# Reading a nanobody interface, replacement by replacement

The target is an RCK N-terminal domain-containing protein from Flavobacterium urocaniciphilum, possibly just one domain of it.

Target sequence: MVAMFFYKMIFMRNVYVYDKKKYFYFFLRKRLINDFNLLRINESEMLNFKSTNNNDICIFVLNDVIDAIDFIKFNSLFKDRIIICTEKKYIHEEFNILLKNKSVDISKLKNGFVQDLLFKINKLITY

Starting nanobody: QVQLQESGGGLVQPGGSLRLSCAASGTILSVRNVGWYRQAPGKERELVASITSKGIPAYAESVEGRFTISRDNVKNTLYLQMNSLKPEDTAMYYCRDFNTNSWGQGTQVTVSS

Co-folded model of the target and the binder:
Amino acid sequence: MVAMFFYKMIFMRNVYVYDKKKYFYFFLRKRLINDFNLLRINESEMLNFKSTNNNDICIFVLNDVIDAIDFIKFNSLFKDRIIICTEKKYIHEEFNILLKNKSVDISKLKNGFVQDLLFKINKLITY
Amino acid sequence: QVQLQESGGGLVQPGGSLRLSCAASGTILSVRNVGWYRQAPGKERELVASITSKGIPAYAESVEGRFTISRDNVKNTLYLQMNSLKPEDTAMYYCRDFNTNSWGQGTQVTVSS
């Protein structure tokens, strides 16, 4: 137990999750806690969030286009190591083109979004 | 420290099947995010399939429905079952442990008539 916890802290990739409603963070944590060090950023923490490790990845839940300004800040901070997750098809379509296939449609009606997200996270893990 | 060894590559006709294996030592695959990459001549390595510690698989669009990733935790071995092979699947295939950033030496798959 203790050795496994220590190993997780040293060798697990940090994946930050920005989710205003926090439902998606808990969904991911339940499935991915043993594979990634999942770190939630809430709305108040976002204002003071200033720097990342060069290998950190961000999952940004974007369901309202007005929040695209916050996305621009995080995309810069994470140096394009960011994936948009959205329940809105029109947001997914626009940002998937803009970000060169780094958007995931997480609506309840689309099968396979967890697998799609995992593939995209793993693609961002560099050598 | 971590050692990954691929096997099972070879020459196969279009439409054929192969099963790749990646035997691991110095790591425990059951608690790892692991996967298969491939590299065709003159191209960059590309992710083909991955599987999480909880057994959630993910696939590149180009292989979904034809390839299946799996893991045998008793044998500490990662597998890639490749069906309905096409000439564009010709590449050197590598396994990777994402947690330790470890790679195998690769195994060649050639799909040709």

Numbering is sequential along each chain, and replacements are always in the binder. All structures and outcomes here are computed rather than measured.

The starting binder's CDR1 rests against target M4 and Y7 and hydrogen-bonds to N122. CDR2 spans target K30, D35 and the helix bearing Q115, L118, F119 and N122. CDR3 reaches the target's tail, I125 to Y127, while framework residues cover F119, K123 and Y127. This design is the current lead at the outset.

## S to R at position 53, I to L at position 56

How does this CDR2 pair fare?

Result: The candidate is expected to be a much weaker binder. Binder S53 hydrogen-bonds to target D35, and I56 lies against target L118. With the replacements, no reliable pose emerges, and neither can be blamed alone.

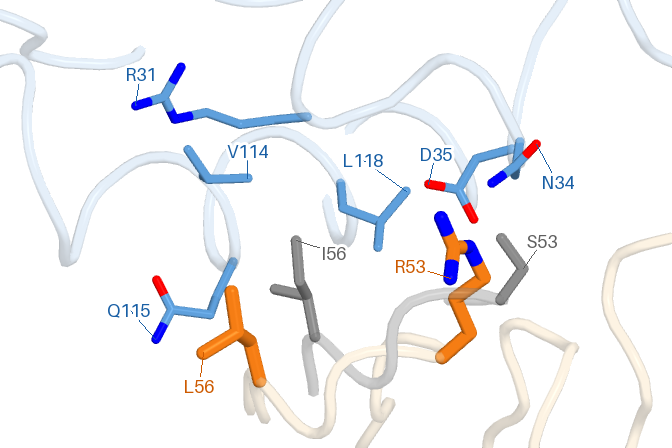
Replacements at 53 and 56 (old side chains gray, new orange) near target D35 and L118 (blue). Only one of the repeated predictions is pictured each time, with dashes for its possible hydrogen bonds; a bond that most other predictions lack is treated as absent in the text.

## R to N at position 32, P to L at position 57

What follows from changing CDR1 and CDR2 together?

Result: The score is about level, so the current lead stays. Binder R32 packs against and hydrogen-bonds to target Y7, whereas asparagine only grazes target K8 and D35. Either residue at 57 merely brushes target Q115. Binder I56 gains target V114, perhaps offsetting the loss.

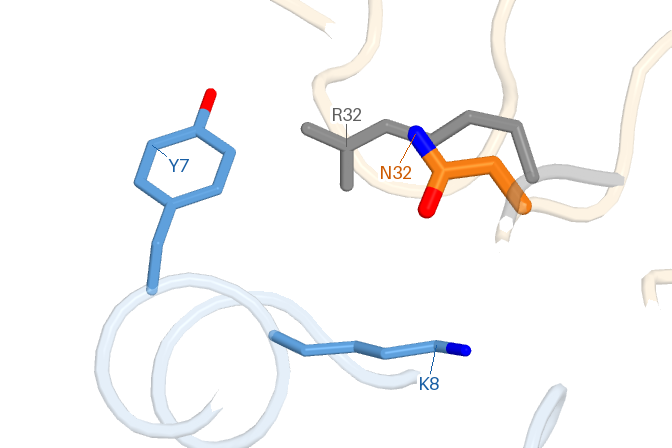
R to N at position 32, with target Y7 and K8.

## S to T at position 53, A to S at position 58

Do small CDR2 adjustments register?

Result: The candidate outperforms in silico and becomes the current lead. Threonine keeps serine's hydrogen bonding to target D35 and adds packing against N34 and D35. Binder S58 adds target L118 to alanine's Q115 and F119 contacts, and I56 gains Q115. Either replacement could be responsible.

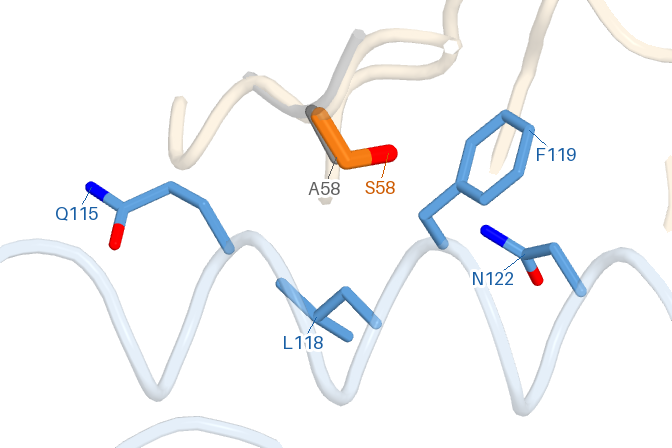
A to S at position 58, with target Q115, L118 and F119.

## S to L at position 58, R to L at position 96

What about leucines in CDR2 and CDR3?

Result: This pair is far inferior by the score, with no dependable pose. Binder S58 sits against the target helix, while R96 hydrogen-bonds to the backbone of target I125 and T126, despite the like charge of target R13 nearby. Leucine's side chain cannot make those bonds.

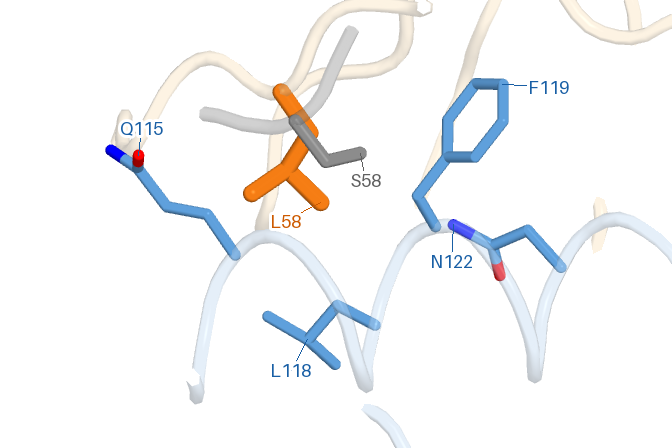
S to L at position 58, beside target L118 and F119.

## T to S at position 52

Does removing a methyl group from CDR2 matter?

Result: The candidate is expected to be a stronger binder and becomes the current lead. Binder T52 presses against target D35 and L118, which serine hardly reaches. Contacts alone do not explain the gain, though the smaller residue may relieve crowding.

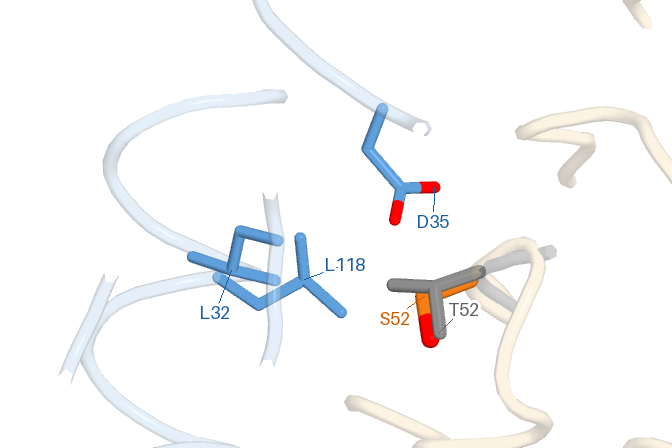
T to S at position 52, with target L32, D35 and L118.

## N to E at position 33, N to Q at position 99

How do longer polar residues fare in CDR1 and CDR3?

Result: They underperform severely in silico, leaving the pose uncertain. Binder N33 lies against target D35 and hydrogen-bonds to N122, while N99 skims target Y7, F11, M12 and D35. Glutamate may be repelled by D35, although the glutamine could also contribute.

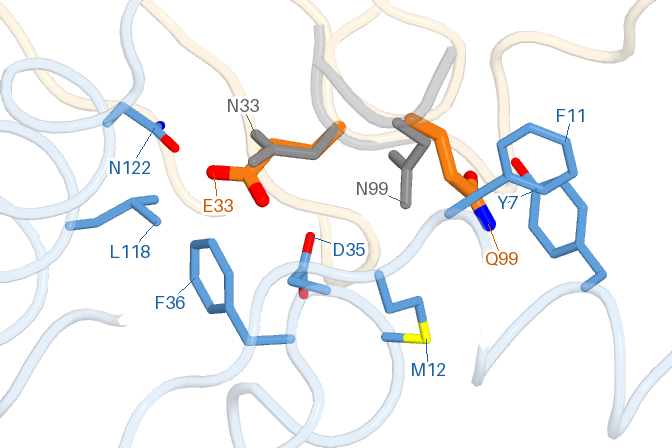
Replacements at 33 and 99, overlaid on the earlier pose near target F11, D35 and N122.

## N to L at position 33, Y to F at position 59

What happens when CDR1 and CDR2 become less polar?

Result: The candidate is superior by the score and is carried forward. Binder L33 trades asparagine's D35 and N122 contacts for packing against target F36, a plausible hydrophobic match. Position 59 still only brushes target F119. Binder N99 gains hydrogen bonding to target F11's backbone, while R32 loses its bond to Y7, R96 its bond to I125, and L47 its K123 contact. Neither replacement is tested alone.

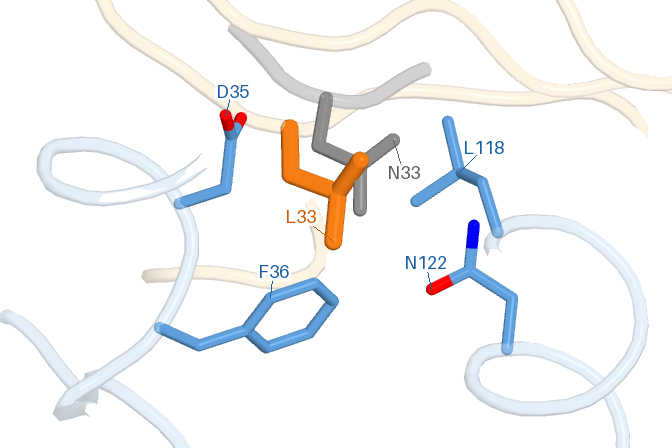
N to L at position 33, with target D35, F36 and N122.

## R to S at position 32, R to K at position 96

Are these CDR1 and CDR3 arginines replaceable?

Result: A much weaker binder is expected. Binder R32 only grazes target I10, but R96 hydrogen-bonds to target T126's backbone. Neither new residue keeps a stable contact, and binder N99 and W103 lose target F11 and Y127, respectively. Lysine's charge may be no substitute for arginine's reach and bonding geometry.

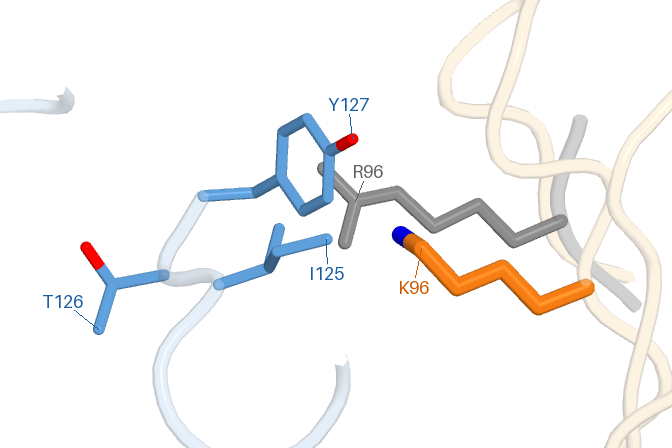
R to K at position 96, with target I125, T126 and Y127.

## S to L at position 58

How does this CDR2 leucine behave alone?

Result: It underperforms by a wide margin in silico, with no trustworthy pose. Binder S58 nestles against target L118 and F119. Since alanine also fits here, the likely problem is leucine's size, which could explain the earlier paired result too.

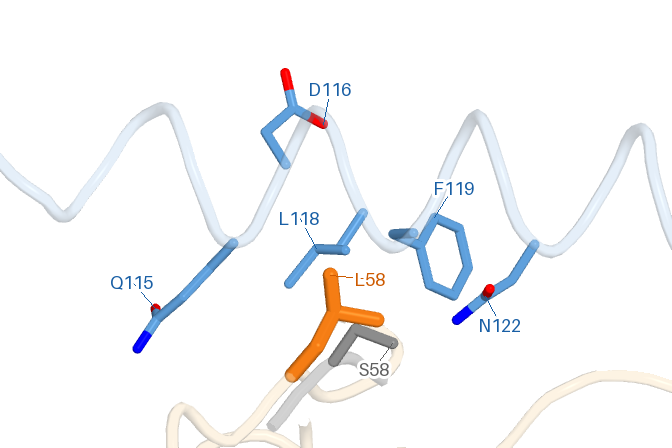
S to L at position 58, with target Q115, L118 and F119.

## S to R at position 50, T to L at position 53

Can CDR2 take larger residues here?

Result: The score rates the candidate far inferior, and its placement is unresolved. Binder S50 hydrogen-bonds to target N122, and T53 to target D35. Both hydroxyls disappear, and arginine may crowd the helix.

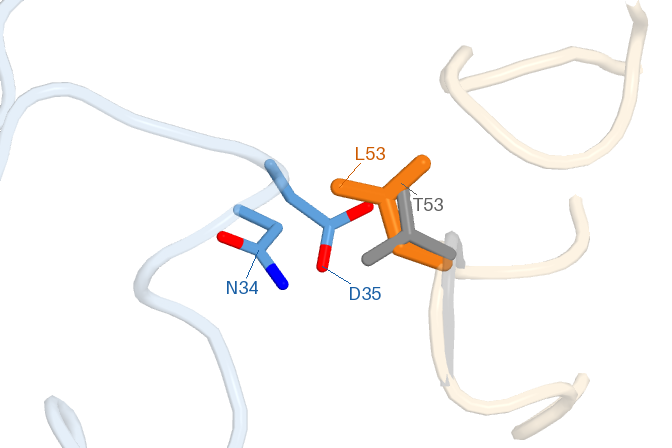
T to L at position 53, overlaid on the earlier pose beside target N34 and D35.

## S to H at position 50

What does histidine do at this CDR2 site?

Result: The candidate is expected to bind much more weakly, and no convincing pose forms. Histidine can hydrogen-bond, but its ring probably cannot fit where binder S50 meets target N122.

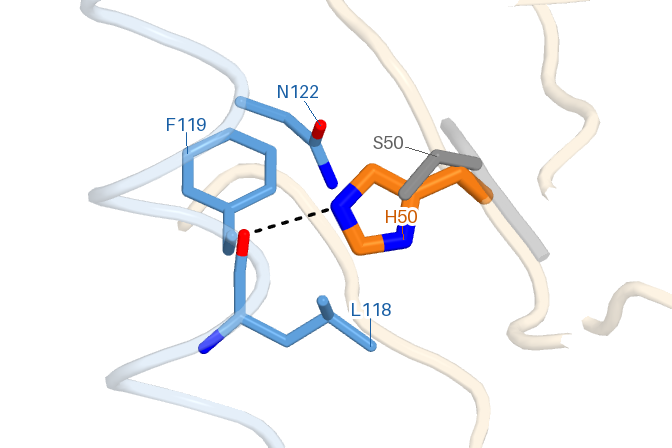
S to H at position 50, with target L118, F119 and N122.

## R to P at position 32, I to L at position 56

What comes of a CDR1 proline and a CDR2 leucine?

Result: In silico, they underperform heavily. Binder L56 keeps isoleucine's contacts with target V114, Q115 and L118, while P32 loses arginine's faint touch on target I10. Binder L29 gains target Y7 and R96 regains I125, but P57 loses Q115 and N99 its bonding to F11. Proline may distort CDR1, though leucine is not cleared.

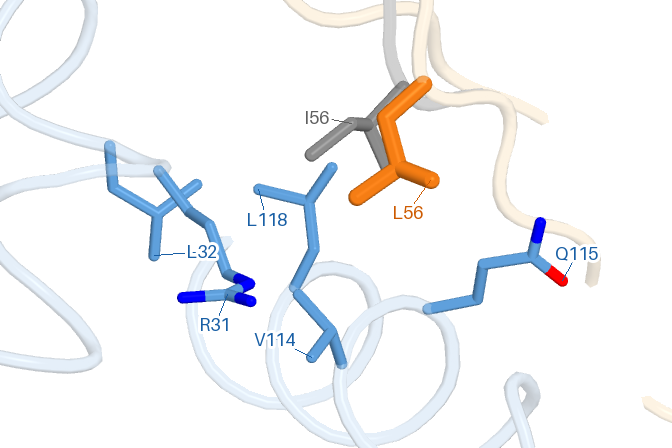
I to L at position 56, with target V114, Q115 and L118.

## S to L at position 50, R to G at position 96

How does enlarging a CDR2 residue while shrinking one in CDR3 work out?

Result: The pair is greatly inferior by the score and yields no credible pose. Neither new side chain can supply the hydrogen bonds from binder S50 to target N122 or from R96 to target T126.

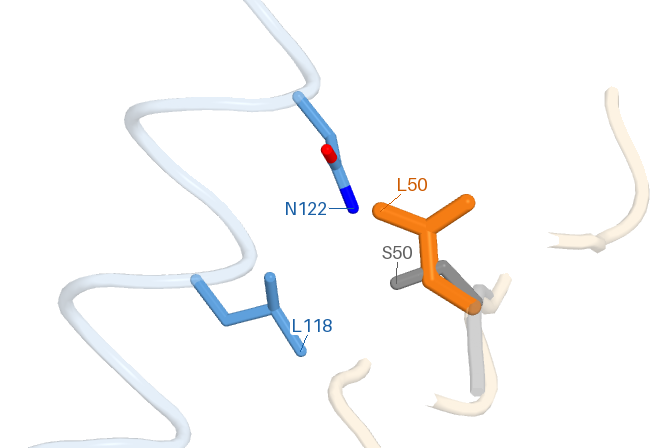
S to L at position 50, overlaid on the earlier pose with target L118 and N122.

## T to Y at position 53, K to Q at position 54

Do an aromatic ring and a neutral amide suit CDR2?

Result: A stronger binder is expected, and this becomes the current lead. Binder Y53 keeps the target N34 contact and backbone bond to D35, giving up threonine's side-chain bond and packing there. Q54, like lysine, bonds to target K30's backbone and lies against R31, perhaps with less charge repulsion. Binder L29 and R32 gain target Y7, and R32 also N34, while N99 loses its F11 bonding. The credit cannot be divided.

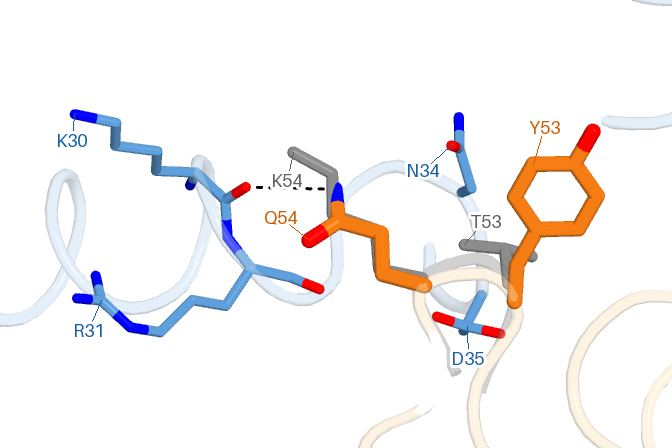
Replacements at 53 and 54, with target K30, R31, N34 and D35.

## T to E at position 100

What does an acidic residue do in CDR3?

Result: The candidate underperforms sharply in silico. Binder T100 rests on target F11, whereas glutamate finds no lasting partner, plausibly because its charge suits that aromatic surface poorly. Binder L33 also loses its backbone bond to target D35, and N99 its Y7 bond and M12 packing.

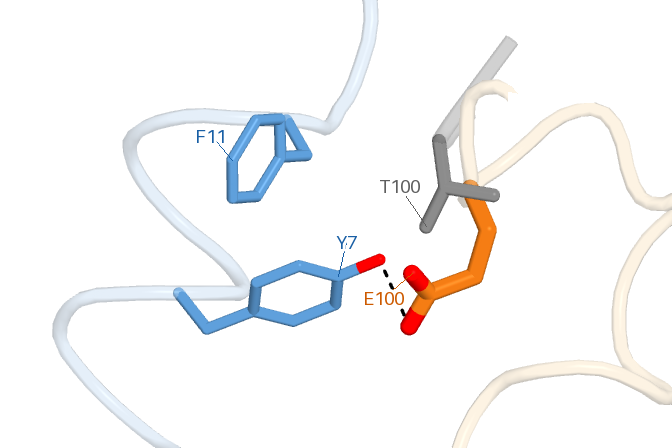
T to E at position 100, with target Y7 and F11.

## R to Q at position 96

Can glutamine stand in for this CDR3 arginine?

Result: It is inferior by the score. Binder R96 bonds to target T126's backbone, but the shorter glutamine only skims N122 and I125. Binder R32 shifts from target Y7 to M12 and D35, L33 gains N122, S50 loses its N122 bond, and P57 loses Q115. Arginine's reach seems to steady the wider interface.

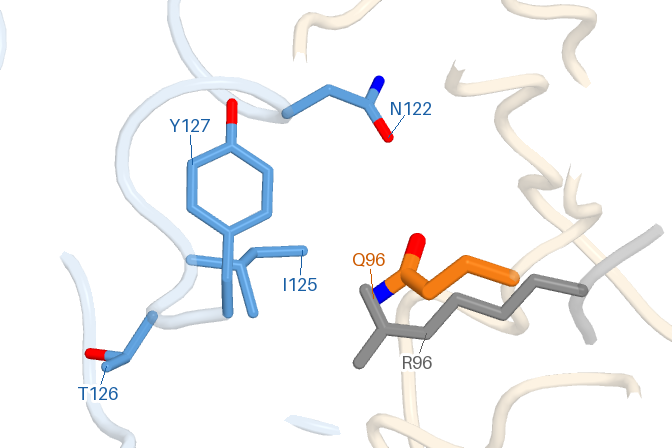
R to Q at position 96, with target N122, I125 and T126.

## L to Q at position 33, F to H at position 98

How do more polar residues fare in CDR1 and CDR3?

Result: This candidate is expected to be a far weaker binder, with no settled pose. Binder L33 packs against target D35, F36 and L118, and F98 against N122 and I125. Either replacement may spoil hydrophobic packing.

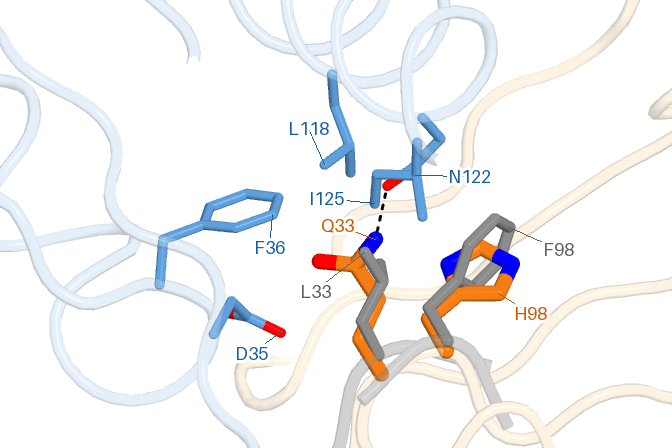
Replacements at 33 and 98, with target F36, L118 and I125.

## What this target wants

The best design carries binder L33, S52, Y53, Q54, S58 and F59. It is far superior to the start by the score, with a confidently predicted interface.

Final sequence: QVQLQESGGGLVQPGGSLRLSCAASGTILSVRLVGWYRQAPGKERELVASISYQGIPSFAESVEGRFTISRDNVKNTLYLQMNSLKPEDTAMYYCRDFNTNSWGQGTQVTVSS

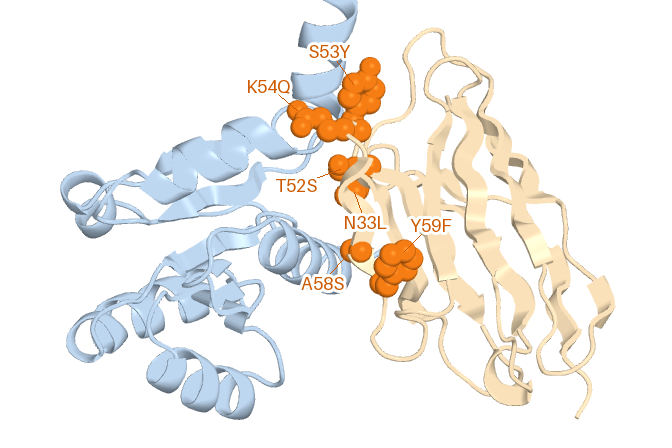
The final complex, with the target pale blue, the binder pale orange and changed side chains as orange spheres.

The predictions favor small binder residues beside the target's L118 to N122 helix: serine at 50 to bond with N122, and serine at 52 and 58. They favor arginine at 96 for reaching the target's T126 backbone, and threonine at 100 against F11.

Less certainly, because the evidence comes from paired replacements, they favor hydrophobic L33 against target F36 and F98 against I125, tyrosine at 53 with its backbone bonded to D35, and neutral Q54 beside K30 and R31. Binder N99, spanning target Y7 to M12, and framework L47 and W103, covering F119 and Y127, also support the modelled interface.

The predictions argue against bulk at binder positions 50 and 58, glutamate at 100, and giving up arginine at 96.